# Designing a minibinder for a putative restriction endonuclease domain-containing protein

The target is a putative restriction endonuclease domain-containing protein from Nostocales.

Target sequence, possibly one domain of the protein: MARKHSLRSAKPITIPATGSEPEPDVAIVQPLRTIYRTRHPYPENVFLIIEYSNTSLNKDLDPKKKAYAVAGILEYWVVDLQNHVLKVFRNPVNGSYTDEVTLVDGEISPVSFPEIKISVKRLLT

Starting minibinder: EAEFSIPIFVRAPENEDRPLRLVEILLEALASALRRDDGDGRRSAVDVNIEVEPIETDPDDDTEEYRIYIDVRPRRRQ

The two are predicted to dock like this:
Amino acid sequence: MARKHSLRSAKPITIPATGSEPEPDVAIVQPLRTIYRTRHPYPENVFLIIEYSNTSLNKDLDPKKKAYAVAGILEYWVVDLQNHVLKVFRNPVNGSYTDEVTLVDGEISPVSFPEIKISVKRLLT
Amino acid sequence: EAEFSIPIFVRAPENEDRPLRLVEILLEALASALRRDDGDGRRSAVDVNIEVEPIETDPDDDTEEYRIYIDVRPRRRQ
Repeated sequence: MARKHSLRSAKPITIPATGSEPEPDVAIVQPLRTIYRTRHPYPENVFLIIEYSNTSLNKDLDPKKKAYAVAGILEYWVVDLQNHVLKVFRNPVNGSYTDEVTLVDGEISPVSFPEIKISVKRLLT
Repeated sequence: EAEFSIPIFVRAPENEDRPLRLVEILLEALASALRRDDGDGRRSAVDVNIEVEPIETDPDDDTEEYRIYIDVRPRRRQ
């Protein structure tokens, strides 16, 4: 059987509530290995999304941030390469992240993996 | 039987290594956490396996995509 070489968002996250399929730079998800061969992760499968950004972000107009919060994705990091800061968004409630922190150094742990300590400066360089 | 697996989906534009470097940083942090939990520092109580699956993309798309699985399981000896 010949494989179709169509455009596909080949491993996006499926967000039924907004009808979007964003393609994050890095997503850490639940270990449902065989299931992911038949479907993309849903938001409840996602522990953390990390995106690199080379432009300034308008928090109120960032479509990915809004989509992830509406979907209930627990934690979203933006590595802002223009301003050299790590923006951390947590606790999605009613389609908005209520916890926001901006870091320039030190360490951070994902909420789902508190024993994993990541150097913020390593992320920014 | 694996204790847990951390599937990481990585999407890297053709001229960008930053998402793959992020995976390296995560692996280093994981390794450090496993050492602290051991208390002995030399006790390798787990096996870590890393599989990388390249994901087929549109030939006109300059983006490379990978699915990376980090499997951590207890090591058993006979």

Every structure and every change in binding described here is a computed prediction, not a measurement.

## Trial 1: Phe9Ile

Problem: Phe9 sits in the binder's first strand, with unknown contacts because the starting design cannot be placed reliably on the target. What happens when Phe9Ile trades its ring for a smaller, branched side chain?

Solution: The replacement is predicted to diminish binding, so the starting design remains the current lead. The variant's placement is also uncertain, leaving no contacts to explain the result.

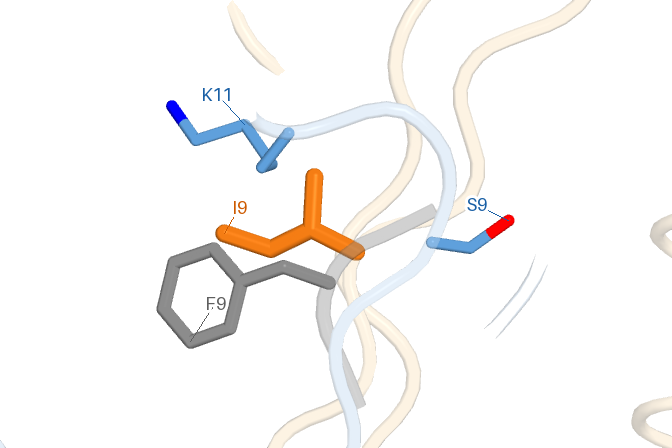
Phe9Ile near target Ser9 and Lys11, with the old binder laid onto the new pose, the old side chain gray, the new one orange and target residues blue. These views use one predicted model apiece and draw its polar contacts as dashes; the description keeps to bonds found in a majority of the models.

## Trial 2: Arg67Leu

Problem: Arg67Leu swaps a positive charge in the binder's third strand for a hydrophobic side chain. With the arginine's partners unknown, does the charge matter?

Solution: Predicted binding is about the same, and Arg67 stays. Neither side chain gives the binder a well-defined place on the target.

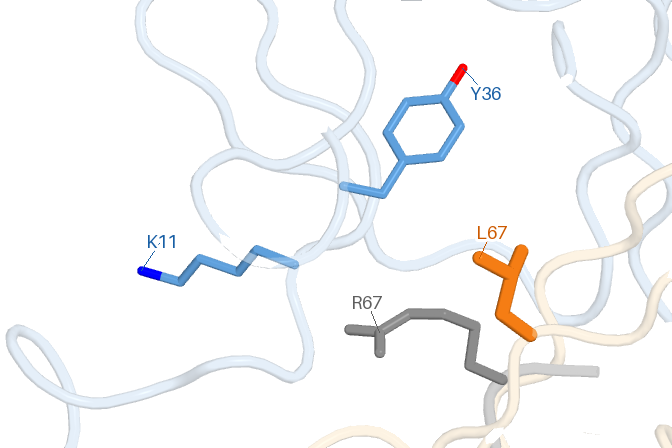
Arg67Leu with target Lys11 and Tyr36.

## Trial 3: Leu26Phe

Problem: Leu26 lies in the binder's helix, with no contacts that can be assigned. What does the larger, aromatic side chain of Leu26Phe do?

Solution: This variant is expected to be a stronger binder and becomes the current lead. It docks in a defined way, with Phe26 against target Ile28 and Ile116. The broad ring probably covers this hydrophobic patch more fully than leucine can, helping to hold the helix in place.

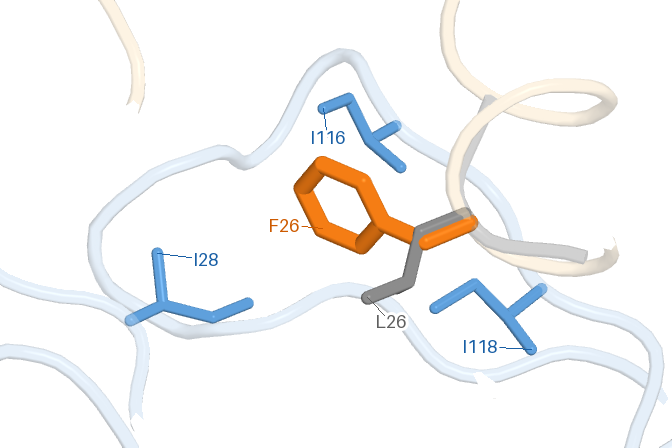
Leu26Phe with target Ile28, Ile116 and Ile118.

## Trial 4: Glu56Lys

Problem: Glu56, in a binder loop, forms a salt bridge with target Arg8. How does reversing its charge with Glu56Lys affect binding?

Solution: A weaker binder is expected, so Glu56 is kept. The variant has no dependable docking position. A likely reason is that lysine gives up the salt bridge and brings a positive charge toward the arginine.

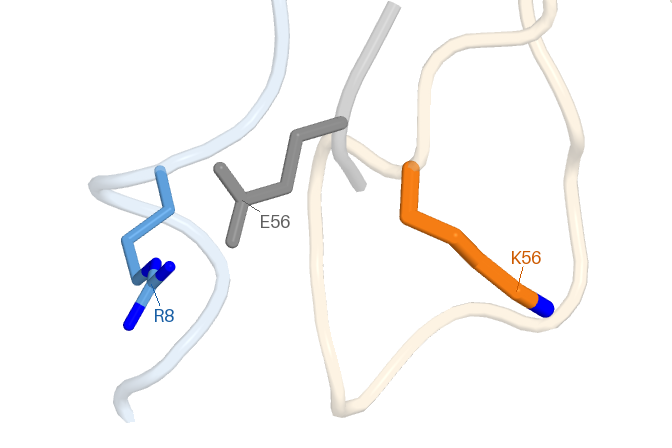
Glu56Lys near target Arg8, with the variant laid onto the earlier design's pose.

## Trial 5: Leu30Ser

Problem: The binder's Leu30, a helical turn beyond Phe26, rests against target Ile116. What follows when Leu30Ser makes it small and polar?

Solution: Binding is predicted to diminish, and the current lead stands. The complex becomes uncertain. Serine presumably cannot cover Ile116 as leucine does, and it is also less favorable in a helix.

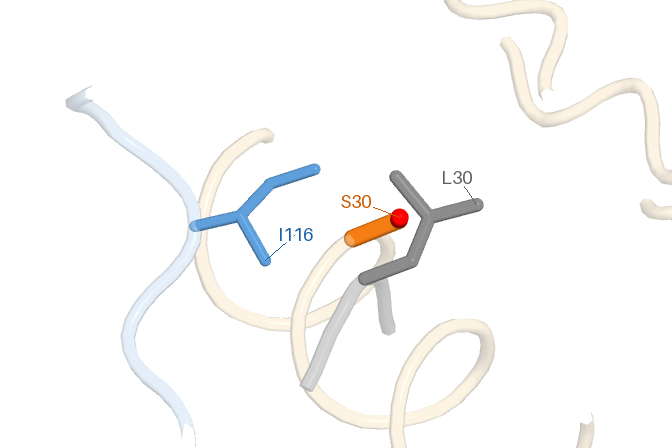
Leu30Ser with target Ile116.

## Trial 6: Glu65Asp

Problem: Glu65, in the binder's third strand, lies against target Ala10. Glu65Asp keeps the charge but removes a methylene group. Does the length make a difference?

Solution: The variant is expected to be a weaker binder and is set aside. Its contacts cannot be assigned reliably. Aspartate may fall short of Ala10, and it generally suits strands less well than glutamate.

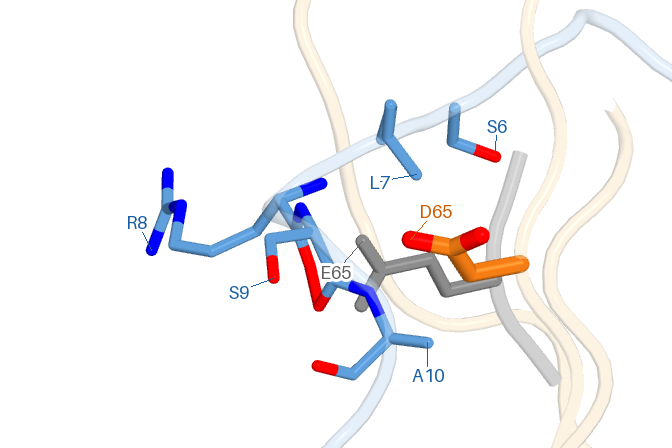
Glu65Asp with the target stretch from Ser6 to Ala10.

## Trial 7: Arg18Leu

Problem: Arg18, in the binder's helix, makes a backbone hydrogen bond to target Tyr52 and nestles against Tyr52 and Leu81. How does Arg18Leu fare beside these largely hydrophobic neighbors?

Solution: It is predicted to diminish binding sharply, so Arg18 stays. The binder no longer settles in a clear position. Leucine retains the backbone groups, which suggests that the side chain matters: arginine's long stem and flat tip may lie across these target residues in a way leucine cannot.

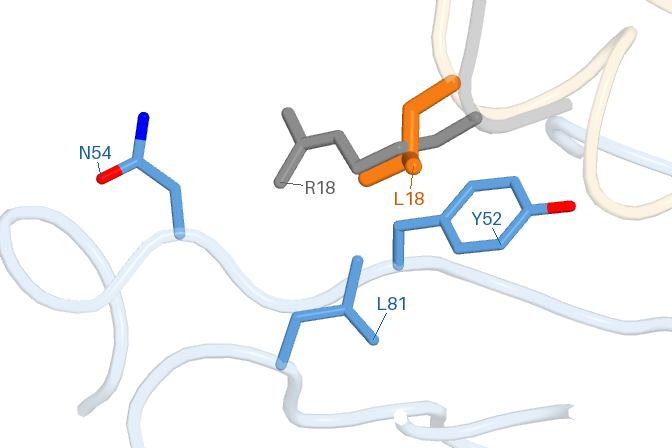
Arg18Leu with target Tyr52, Asn54 and Leu81.

## Trial 8: Arg21Leu

Problem: Arg21, in the binder's helix, sits close to another positive residue, target Arg122. What comes of removing the binder's charge there with Arg21Leu?

Solution: The result is expected to be a weaker binder and is not carried forward. Its docking is uncertain, and the like-charge pairing does not explain the loss. Arginine may offer polar interactions that outweigh any repulsion.

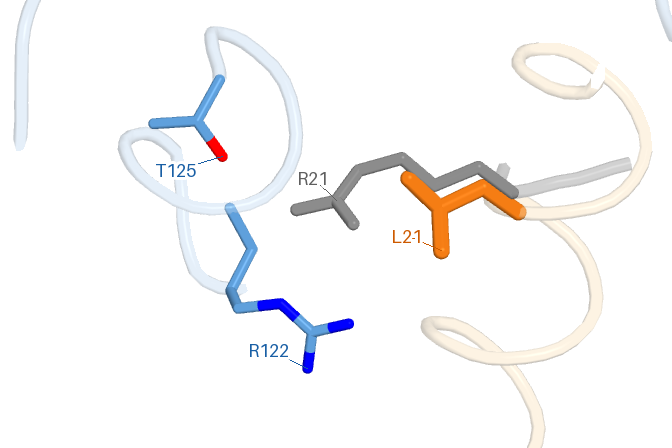
Arg21Leu with target Arg122 and Thr125.

## Trial 9: Ile25Leu

Problem: Ile25, in the binder's helix, touches target Arg122 and Leu123. Ile25Leu keeps the size but moves the branch point away from the backbone. Does shape alone matter?

Solution: The replacement is predicted to boost binding and joins Phe26 in the current lead. Leu25 touches the same target residues. Nearby, binder Phe26 gains contact with target Phe113, and binder Ala29 shifts from target Ile118 to Ile116. Leucine favors helices more than isoleucine does and may let this one sit more comfortably.

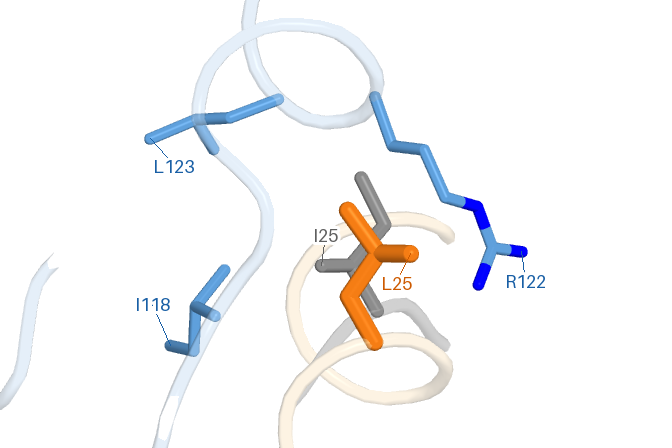
Ile25Leu with target Ile118, Arg122 and Leu123.

## Trial 10: Phe9Ile

Problem: In the current lead, Phe9 shares a backbone hydrogen bond with target Ala27 and lies against target Val29, Tyr36 and Pro41. What does Phe9Ile do in this setting?

Solution: A much weaker binder is expected, and Phe9 is retained. The variant cannot be positioned with confidence. This version of the binder may depend on the ring's reach to anchor its first strand.

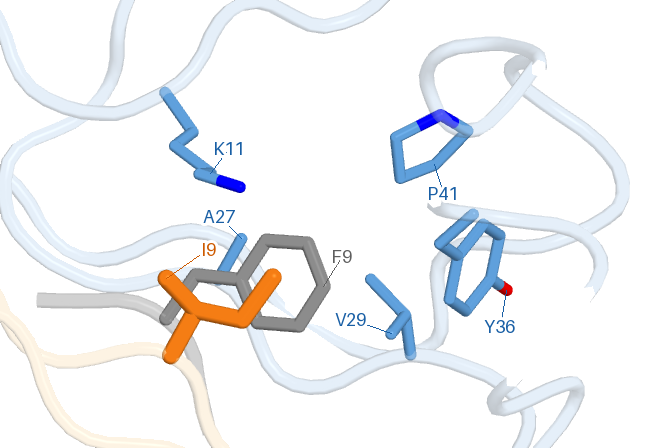
Phe9Ile with target Lys11, Ala27, Val29, Tyr36 and Pro41.

## Trial 11: Leu25Trp

Problem: The binder's Leu25 meets target Arg122 and Leu123. How does this site respond to the bulky double ring of Leu25Trp?

Solution: Predicted binding diminishes greatly, so leucine stays. No reliable complex emerges. Tryptophan is probably too large for the space between the helix and the target.

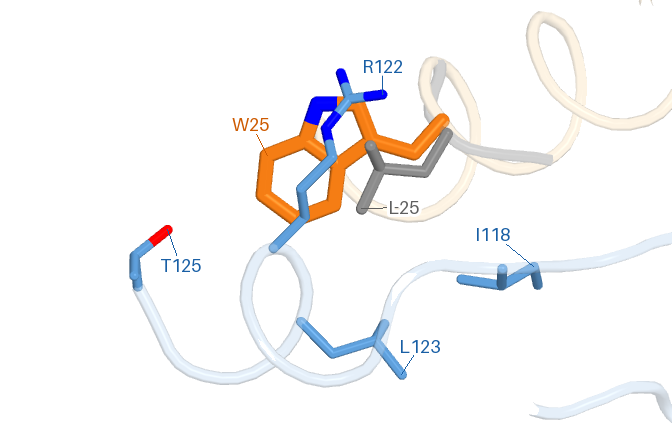
Leu25Trp with target Ile118, Arg122, Leu123 and Thr125.

## Trial 12: Glu53Asp

Problem: Glu53, in the binder's second strand, has no consistent contact with the target. What is the effect of shortening it with Glu53Asp?

Solution: The variant is expected to be a far weaker binder and is dropped. Its placement becomes unclear, and the contacts do not account for this. Aspartate's poorer fit to strands is one possibility.

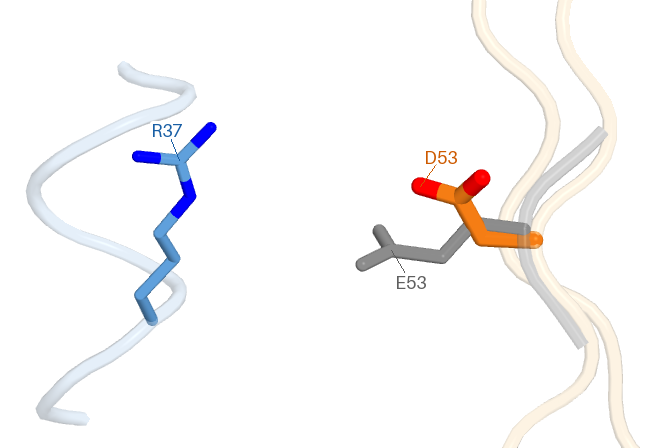
Glu53Asp with target Arg37.

## Trial 13: Leu25Ser

Problem: Leu25Ser puts a small hydroxyl-bearing side chain where the binder's leucine contacts target Arg122 and Leu123. How does it compare?

Solution: It is predicted to diminish binding substantially, leaving the current lead in place. The docking is again unresolved. Taken with isoleucine and tryptophan, serine suggests that this site prefers a medium-sized hydrophobic residue with leucine's shape.

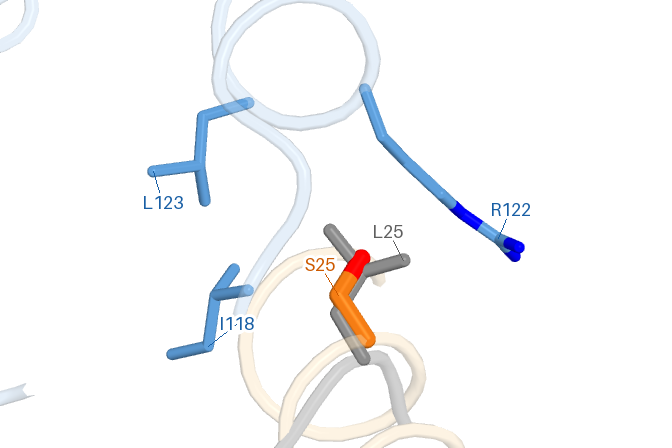
Leu25Ser with target Ile118, Arg122 and Leu123.

## Trial 14: Pro7Gly

Problem: Pro7, in the binder's first strand, makes a backbone hydrogen bond with target Val29 and touches Val29, Gln30 and Pro31. What happens when Pro7Gly removes its ring?

Solution: The replacement is predicted to boost binding greatly, and this variant becomes the current lead. Gly7 keeps the hydrogen bond but gives up the packing. Elsewhere, binder Ser5 now meets target Pro31, binder Ile6 meets target Ile28, and binder Arg67 meets target Tyr36. The helix loses the contacts of Phe26 with target Phe113 and Ala29 with target Ile116.

Proline restricts the backbone and fits poorly in a regular strand. Removing it probably lets the strand lie closer along the target, so that its neighbors more than repay the lost packing.

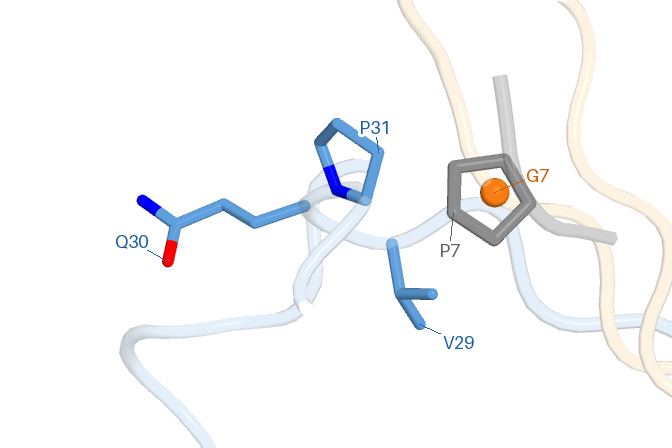
Pro7Gly with target Val29, Gln30 and Pro31.

## Trial 15: Phe9Ile

Problem: With Gly7 in place, binder Phe9 still bonds to the backbone of target Ala27 and touches Val29, Tyr36 and Pro41. How does Phe9Ile fare here?

Solution: Binding is expected to be essentially unchanged, and the current lead keeps Phe9. Ile9 preserves the hydrogen bond and the contacts with Val29 and Pro41, but not Tyr36, while binder Arg67 comes near the like-charged target Arg37. A better-seated strand may depend less on the ring, so the cost of a replacement can change with the design around it.

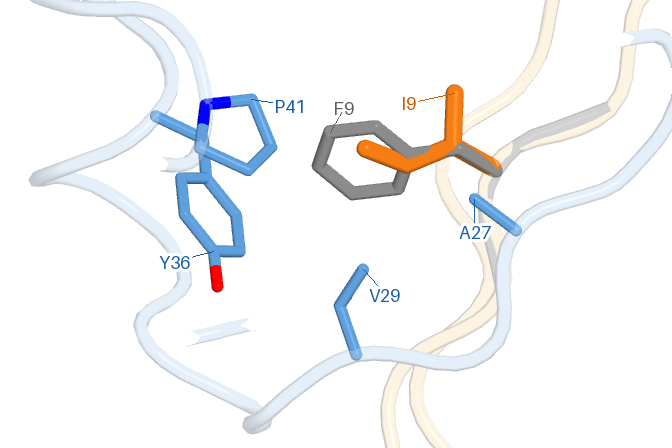
Phe9Ile with target Ala27, Val29, Tyr36 and Pro41.

## Trial 16: Arg73Lys

Problem: Arg73, in the binder's third strand, makes no lasting target contact. Does Arg73Lys, which exchanges one positive side chain for another, alter anything?

Solution: Predicted binding holds steady, and the replacement is not adopted. Lys73 has no regular partner on the target either, consistent with a position outside the interface.

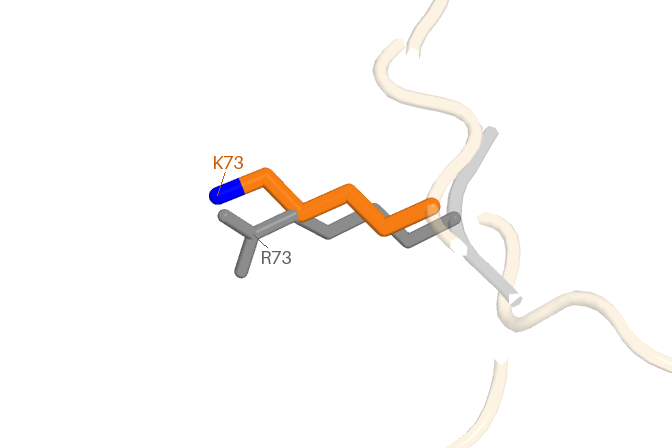
Arg73Lys, with no target residue close enough to be drawn.

## Trial 17: Phe4Leu

Problem: Phe4, early in the binder's first strand, leans on target Phe113. What does Phe4Leu do by keeping it hydrophobic but removing the ring?

Solution: A comparable binder is expected, so Phe4 remains. Leu4 still reaches Phe113, suggesting that aromatic pairing is not essential. Binder Ile6 loses touch with target Ile28, and binder Arg67 approaches the positive target residues Lys11 and Arg37, without an evident net cost.

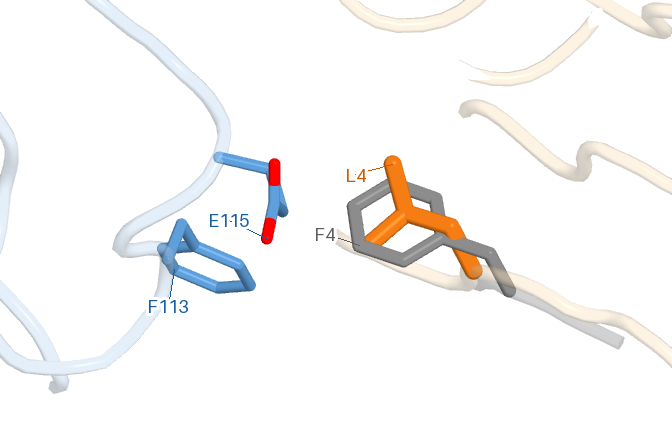
Phe4Leu with target Phe113 and Glu115.

## Trial 18: Ile55Leu

Problem: Ile55 lies in a binder loop without a stable target partner. What comes of moving its branch point with Ile55Leu?

Solution: No appreciable change in binding is predicted, and Ile55 stays. Leu55 only grazes target Lys11, probably too lightly to matter. A salt bridge that the current lead makes between its Glu53 and target Arg37 is lost, apparently with little effect.

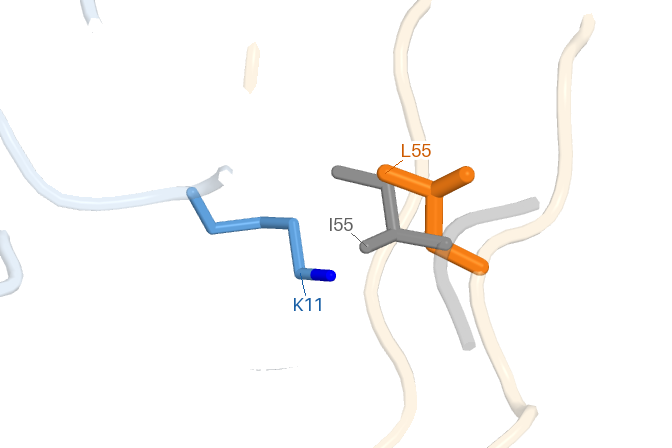
Ile55Leu with target Lys11.

## The design with Pro7Gly, Ile25Leu and Leu26Phe

The best design overall comes from trial 14 and carries Pro7Gly, Ile25Leu and Leu26Phe. It is expected to be a far stronger binder than the starting design, and its interface is modelled with confidence.

Final sequence: EAEFSIGIFVRAPENEDRPLRLVELFLEALASALRRDDGDGRRSAVDVNIEVEPIETDPDDDTEEYRIYIDVRPRRRQ

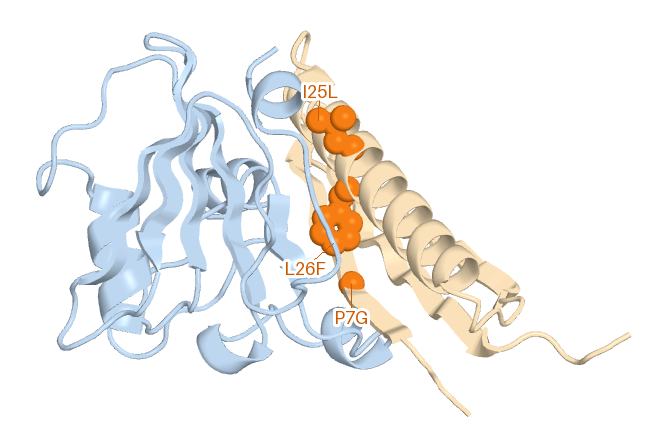
The whole final complex, with the target pale blue, the binder pale orange and the side chains that differ from the start as orange spheres.

## What this target wants from a binder

The predictions favor a strand that pairs with the target's backbone, joining binder Gly7, Phe9 and Arg11 to target Val29, Ala27 and Asp25, respectively. Glycine is strongly preferred to proline at binder position 7. Hydrophobic side chains suit positions 4 and 9: leucine can stand in for Phe4, whereas isoleucine matches Phe9 only in the design with Gly7.

They also favor a helix that covers the target's hydrophobic surface. Binder position 26 does better with phenylalanine than leucine against target Ile28 and Ile116. Leucine is preferred at position 25, against target Arg122 and Leu123, and at position 30, against target Ile116. The binder's long Arg18 is favored beside target Tyr52 and Leu81. Binder Leu22 and Tyr69 add packing, and binder Glu28, Glu51 and Asp71 form salt bridges with target arginines, though no trial tests their contributions.

The predictions argue against tryptophan at binder position 25, serine at 25 or 30, and leucine in place of Arg18 or Arg21. They also disfavor reversing the charge of binder Glu56 or shortening Glu53 or Glu65 to aspartate, conservative as those shortenings look.